Mutating a Minibinder Against Ribonuclease VapC

The target is ribonuclease VapC from Cyanophyceae, or possibly one domain of it.

Target sequence: MKYLLDTNVCIKYLNEDLIIRRKLENTDLEDIAVCSVVKLELFYGAMRSDNPDQVWEKVKQFLEVFISLPLDDISALNAGKIRAQLANLGTPIGYNDLLIASIALSHDLILVTHNTKEFARVEGLKIEDWEIEAHIPHKRRIKK

Starting minibinder sequence: QSIREEQKELLQEIIRLLRRSARRRGSRSRRRRRLSRAVFILFFEYIRQQSSGSEDSEKSRKLLEKLRSALQYAEEEEQ

All structures and binding changes described here are computational predictions, not experimental observations.

In round 1, with S36G and R37K, the binder is predicted to grip the target far worse than the starting design, our initial template. Both positions lie in the binder's second helix, where S36 grazes target L29, and R37 lies along target N26, T27 and D28 and forms a salt bridge with D28. The variant has no reliable bound structure. Glycine may weaken the helix, and lysine keeps arginine's charge without its broad hydrogen-bonding group, but the two effects cannot be separated.

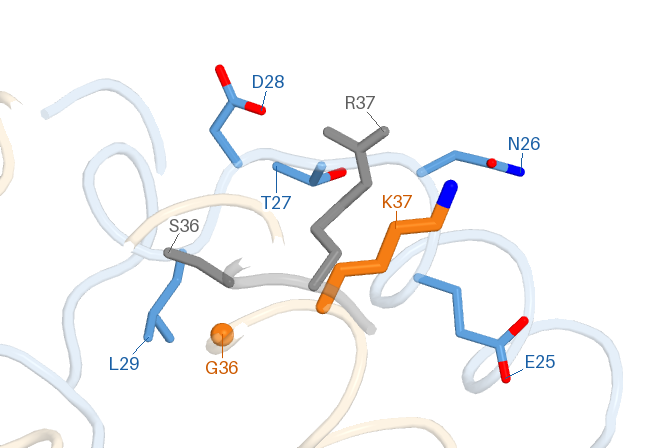
R37K and S36G near target N26, T27, D28 and L29, with old side chains gray, new ones orange and target residues blue. Dashes in these pictures mark polar contacts in a single prediction; only those that persist from model to model count as bonds in the text.

In round 2, predicted binding after R19F and S36H is greatly reduced. Binder R19, in the first helix, rests against target E64 and V65, and the variant cannot be placed on the target with confidence. Phenylalanine removes a positive charge beside an acidic residue, while histidine may crowd target L29.

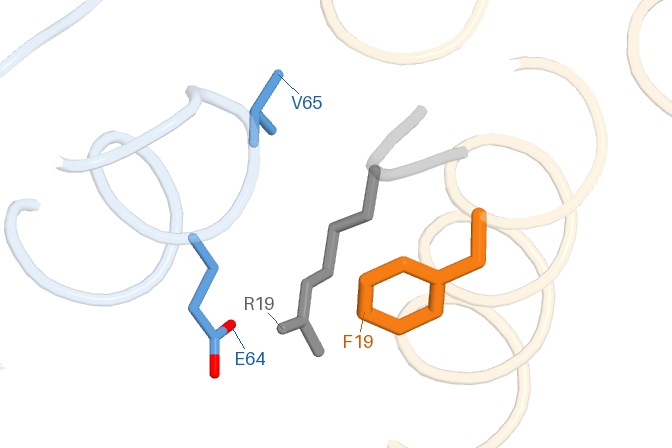
R19F near target E64 and V65, with the variant laid onto the template's pose.

In round 3, grafting F43Y and R48I onto the template greatly improves its predicted grip. In the second helix, binder Y43 keeps phenylalanine's contact with target V65, adds contact with Q61 and hydrogen bonds to the Q61 backbone. Binder I48 still touches target E16, but no longer holds a positive charge beside target R21. Nearby, binder F40 gains target F62 and F44 gains L14, while R19 loses its packing against E64 and F40 against E25. The new hydrogen bond and the relief of repulsion are both plausible causes. This variant becomes the template.

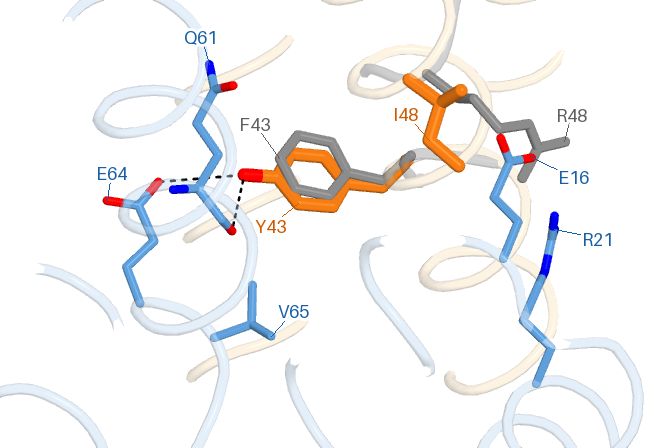
R48I and F43Y with target E16, R21, Q61, E64 and V65.

In round 4, F40I with Y43L counts as a heavy loser for predicted binding. Binder F40, in the second helix, fills a largely hydrophobic patch formed by target Y13, L24, L29, F62, V65 and F66. Isoleucine probably cannot span that patch, and leucine cannot supply the side-chain hydrogen bond of binder Y43. No dependable complex emerges.

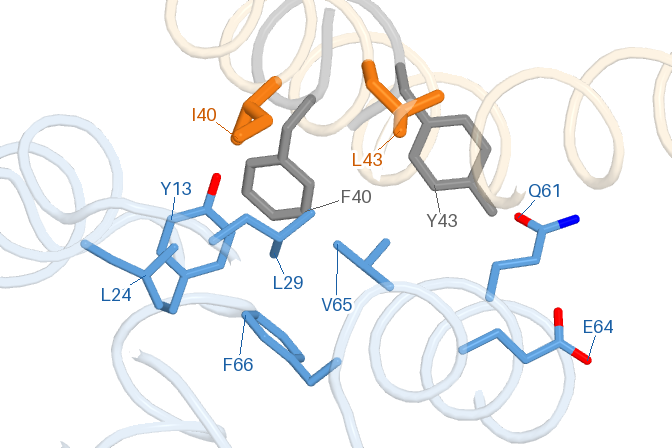
F40I and Y43L with target Y13, L24, L29, Q61, V65 and F66.

Round 5 evaluates L18F and F44Y, and the resulting binder is predicted to be far looser than the template. Binder L18, in the first helix, touches target V65, while F44, in the second, nestles against target Y13, L14 and F62. The variant's binding mode is uncertain. A larger residue at 18 or a hydroxyl in the nonpolar surroundings of 44 could each spoil the fit.

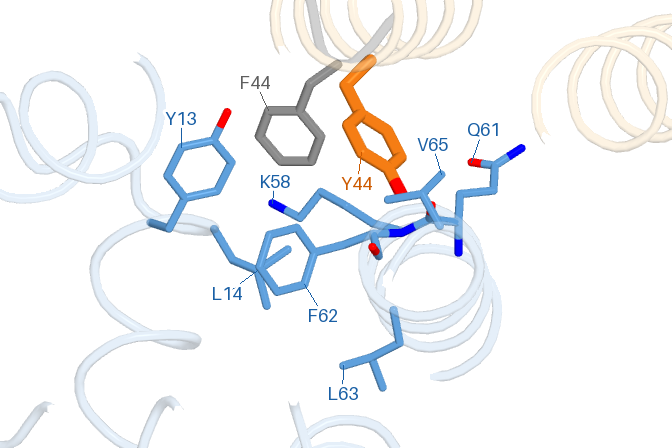
F44Y near target Y13, L14 and F62, with the variant laid onto the template's pose.

In round 6, R28H likely makes the binder neither tighter nor looser. This binder loop residue only brushes target E30, whether it is arginine or histidine. Its salt bridge to E30 in the starting design is already absent from the template, so there seems little to lose. The template is retained.

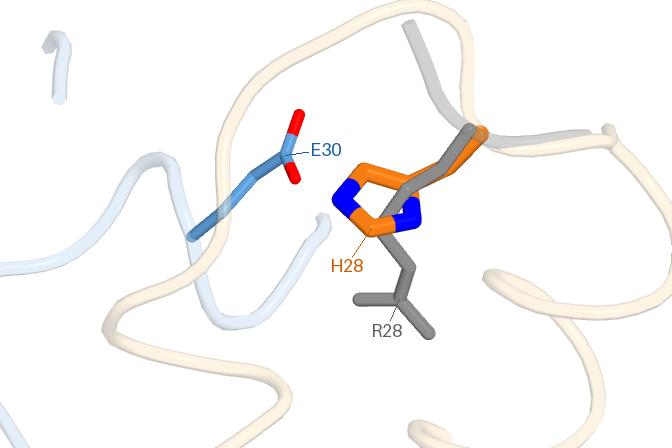
R28H beside target E30.

In round 7, with R28E and R37Y, the binder is predicted to grip far worse. In the template, binder R37 hydrogen bonds to the backbone of target E25 as well as pairing with D28. Tyrosine gives up that charge pairing, and glutamate at binder position 28 brings a negative charge toward target E30. Either could explain why no reliable complex is found.

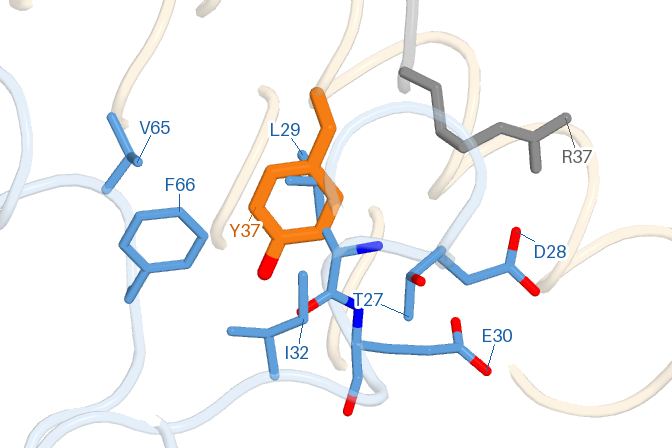
R37Y near target T27, D28, L29 and E30, with the variant laid onto the template's pose.

In round 8, predicted binding after E45F falls sharply. Binder E45, in the second helix, forms a salt bridge with target R21, and the variant has no trustworthy placement. Because this mutation stands alone, the loss belongs to position 45. The likely reason is that a bulky neutral ring cannot replace the charge partner of target R21.

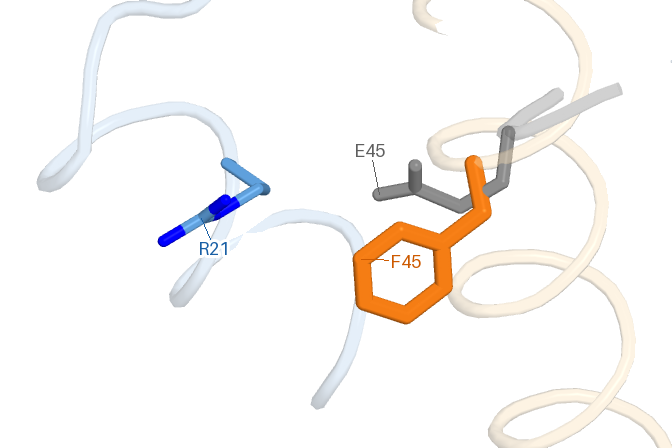
E45F beside target R21.

In round 9, grafting R37Y and F44Y onto the template greatly loosens its predicted grip. Again no convincing complex forms. Binder position 37 can no longer make a salt bridge with target D28, and position 44 brings a polar group toward target Y13, L14 and F62. Both mutations have appeared with other partners, but neither has been tested alone.

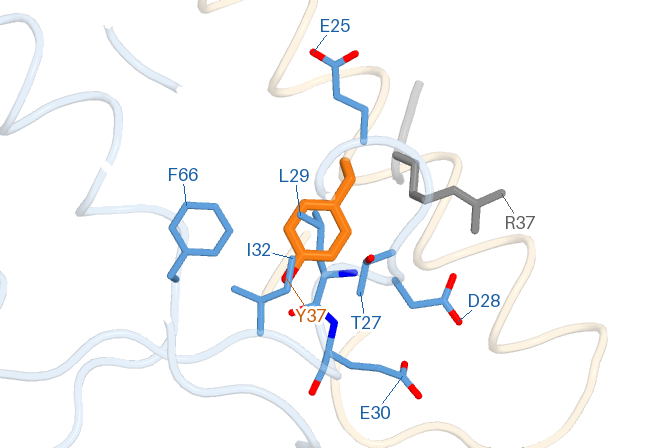
R37Y near target E25, T27, D28 and L29, with the variant laid onto the template's pose.

In round 10, Y43F with S52E ranks as a heavy loser for predicted binding. Removing the hydroxyl of binder Y43 presumably forfeits its hydrogen bond to target Q61. Binder S52, further along the second helix, only skims target Q54, and glutamate adds a negative charge there. The variant has no well-defined bound position. Since the starting design has one with F43, the hydroxyl may not be the whole explanation.

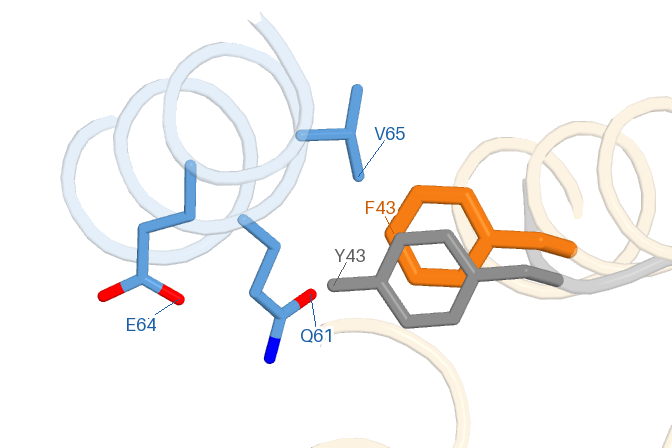
Y43F with target Q61, E64 and V65.

Round 11 tests R24D and R37Y, and the result is expected to bind far more loosely than the template. Binder R24 sits in the loop at the fringe of target E30, where aspartate could be repelled, and no reliable complex is obtained. Every variant lacking binder R37 has fared badly, which suggests that its pairing with target D28 matters, although another mutation is always present.

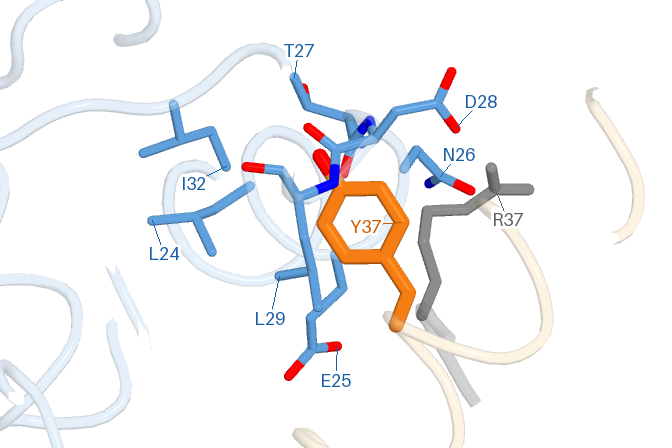
R37Y near target E25, N26, T27 and D28, with the variant laid onto the template's pose.

In round 12, A22R and R34P likely make the binder far looser. In the first helix, binder A22 touches target L29. Arginine there also reaches target E30, V65 and I67 and hydrogen bonds to the backbone of V65 and F66, but binder R23 loses its hold on F66 and I67. Binder position 34 has no lasting target contact before or after, yet proline may distort the second helix. Added contacts evidently do not guarantee a better prediction.

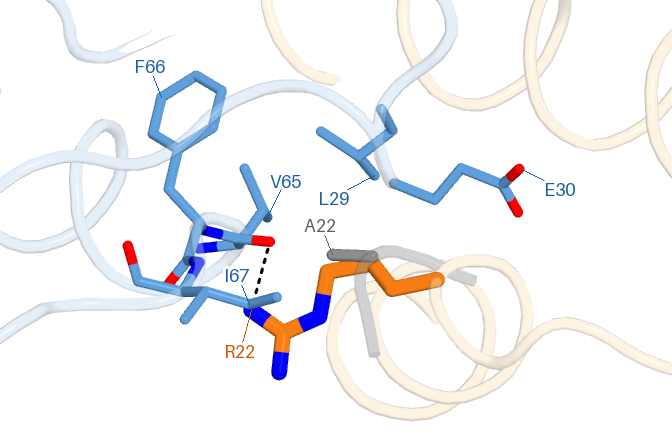
A22R with target L29, E30, V65, F66 and I67.

In round 13, with L18E and R19K, the binder is predicted to grip far worse. Glutamate replaces the nonpolar contact between binder L18 and target V65 with a charge that would be costly to bury. Lysine may not reproduce the hydrogen bond from binder R19 to the backbone of target E64. The model cannot settle on a bound arrangement.

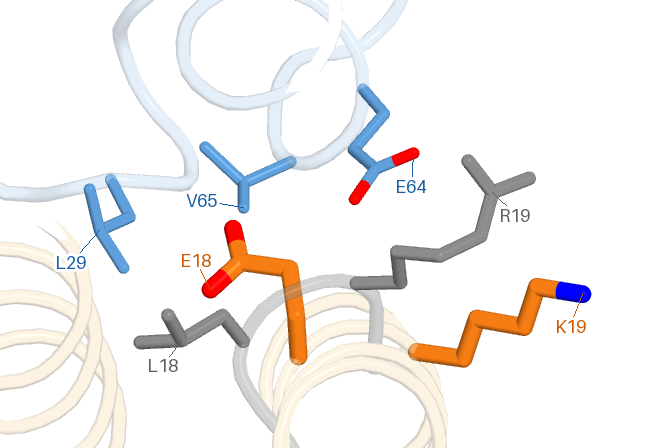
L18E and R19K near target L29, E64 and V65, with the variant laid onto the template's pose.

In round 14, predicted binding after I41V and I47V is improved. Each mutation trims a methylene group from a side chain in the second helix. Binder V41 still touches target E25, and V47 still touches target K58 and Q61. The unchanged contacts do not explain the gain, though smaller residues might sit more comfortably against these polar neighbors. Both valines enter the template.

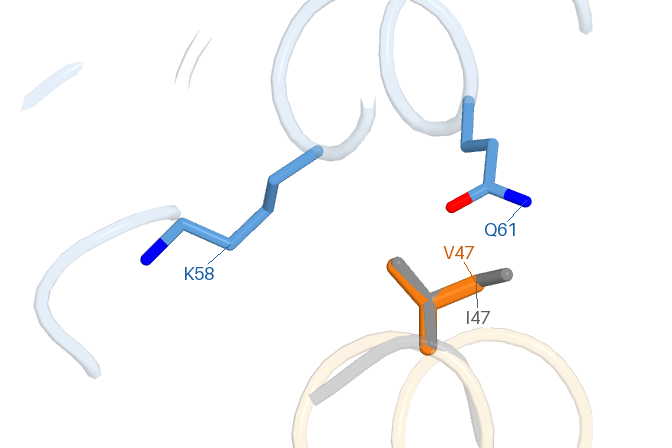
I47V with target K58 and Q61.

In round 15, grafting R23V and Y43H onto the template greatly weakens its predicted grip. Binder R23, in the first helix, touches target I67 and hydrogen bonds to the backbone of V65 and F66, whereas valine makes no stable contact. Binder H43 keeps the hydrogen bond to the target Q61 backbone but loses the one tyrosine makes to E64 in this template. The binder shifts, gaining salt bridges to target E30 and D31 while its I15, L18 and A22 lose their contacts. Losing the arginine anchor may release the first helix.

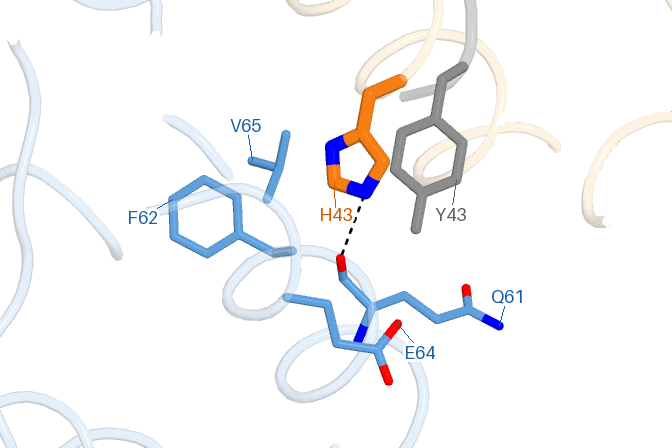
Y43H with target Q61, F62, E64 and V65.

In round 16, L18M with R33L is a heavy loser for predicted binding. Binder R33, in the second helix, joins R37 in pairing with target D28, which leucine cannot do. Methionine keeps binder position 18 hydrophobic beside target V65 but is more flexible. The lost salt bridge is an appealing explanation, but without a reliable complex neither mutation can be singled out.

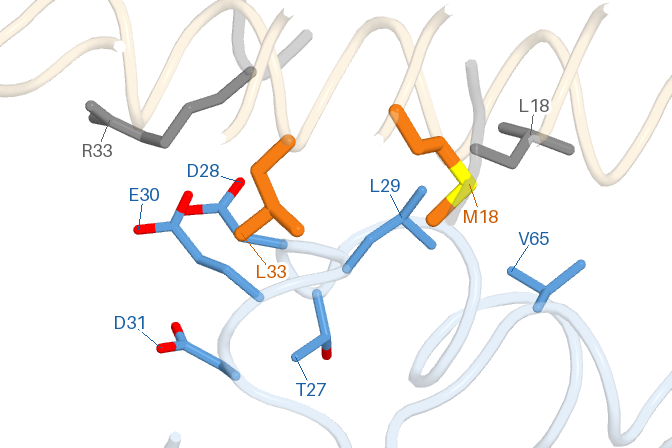
R33L and L18M near target D28, L29 and V65, with the variant laid onto the template's pose.

Round 17 evaluates S52R, and the resulting binder is predicted to be tighter than the template. Binder S52 has no persistent target contact here, but the longer arginine reaches target E16 and forms a salt bridge. Binder L18 also gains contact with target L29, and binder Q50 hydrogen bonds to target Q61. The new charge pair probably drives the gain, and it suggests that glutamate at this position in round 10 may have been repelled. R52 is carried forward.

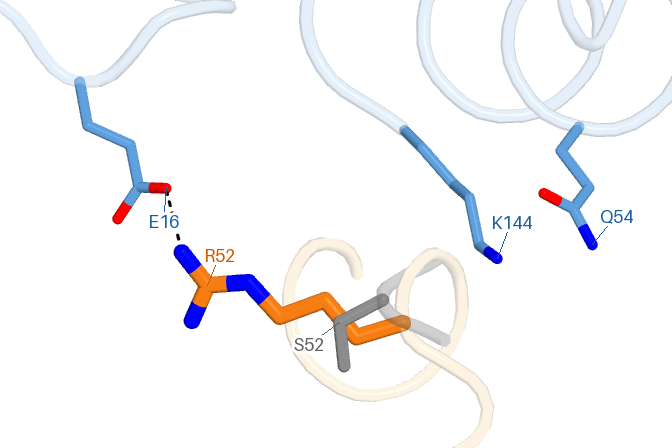
S52R with target E16, Q54 and K144.

In round 18, F40I and S69G likely make the binder far looser. Of the hydrophobic patch covered by binder F40, isoleucine reaches only target L29. Binder F44 picks up target V65 and F66, but R23 loses its backbone hydrogen bonds to them. Binder position 69, in the third helix, has no lasting target contact, though glycine could destabilize the fold. Together with round 4, this suggests that the patch needs the large ring.

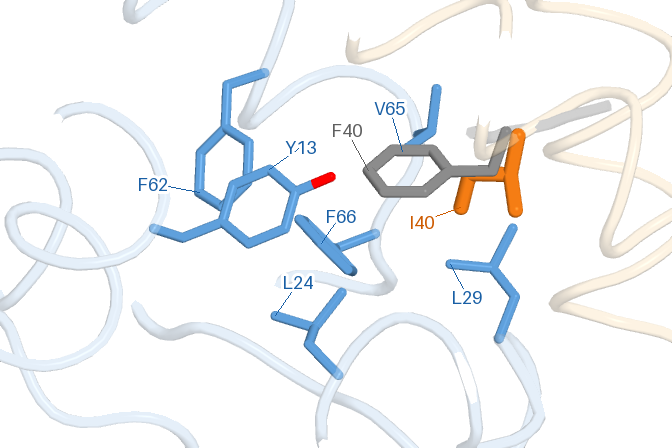
F40I with target Y13, L24, L29, F62, V65 and F66.

In round 19, with R24E and Q50N, the binder is predicted to grip worse. Binder position 24 remains in marginal contact with target E30, but now carries the same charge. In the second helix, asparagine at 50 loses glutamine's hydrogen bond to target Q61, probably because it is shorter, and binder F44 loses contact with target K58. Either mutation could contribute, and the template stands.

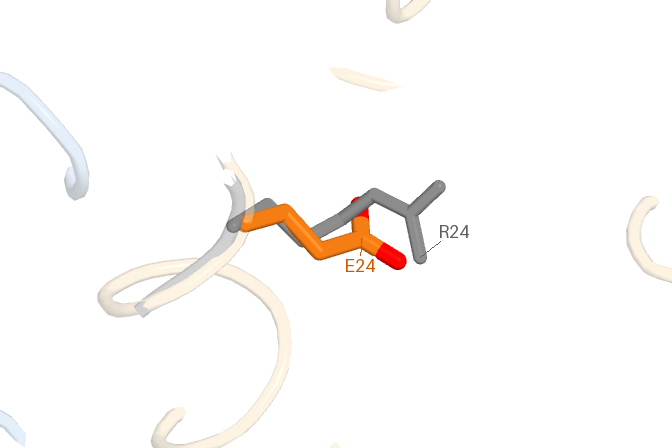
R24E, with no target residue close enough to be drawn.

The best design is the round 17 variant, which carries I41V, F43Y, I47V, R48I and S52R. Its interface is modelled with confidence, and it is predicted to bind far better than the starting design.

Final sequence: QSIREEQKELLQEIIRLLRRSARRRGSRSRRRRRLSRAVFVLYFEYVIQQSRGSEDSEKSRKLLEKLRSALQYAEEEEQ

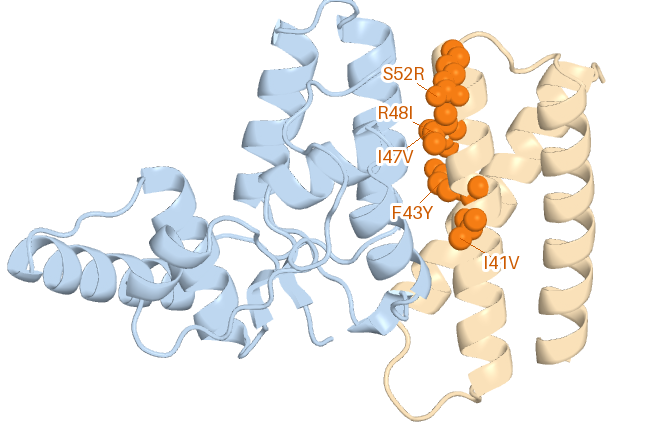
The final complex, with the target pale blue, the binder pale orange and side chains that differ from the start shown as orange spheres.

The predictions favor a binder with a hydrophobic center and well-matched charges around it. Binder F40 and F44 cover the patch formed by target Y13, L14, L24, L29, F62, V65 and F66, while L18 and A22 flank it at target L29 and V65. Tyrosine is favored at binder position 43, where it both contacts and hydrogen bonds to target Q61. Compact nonpolar residues suit binder positions 41, 47 and 48.

Around this center, the predictions favor arginine at binder positions 33 and 37 for target D28, arginine at 52 for target E16, and glutamate at 45 for target R21. Binder R19 and R23 hydrogen bond to the target backbone from E64 to F66, and Q50 reaches target Q61. The evidence is most direct for positions 45 and 52, which were mutated alone, as was loop position 28, which tolerates histidine. The predictions argue against breaking these salt bridges, shrinking binder F40 or adding polarity at 18 or 44. More tentatively, they also disfavor like charges near target R21, E16 or E30, and glycine or proline within the binder's helices.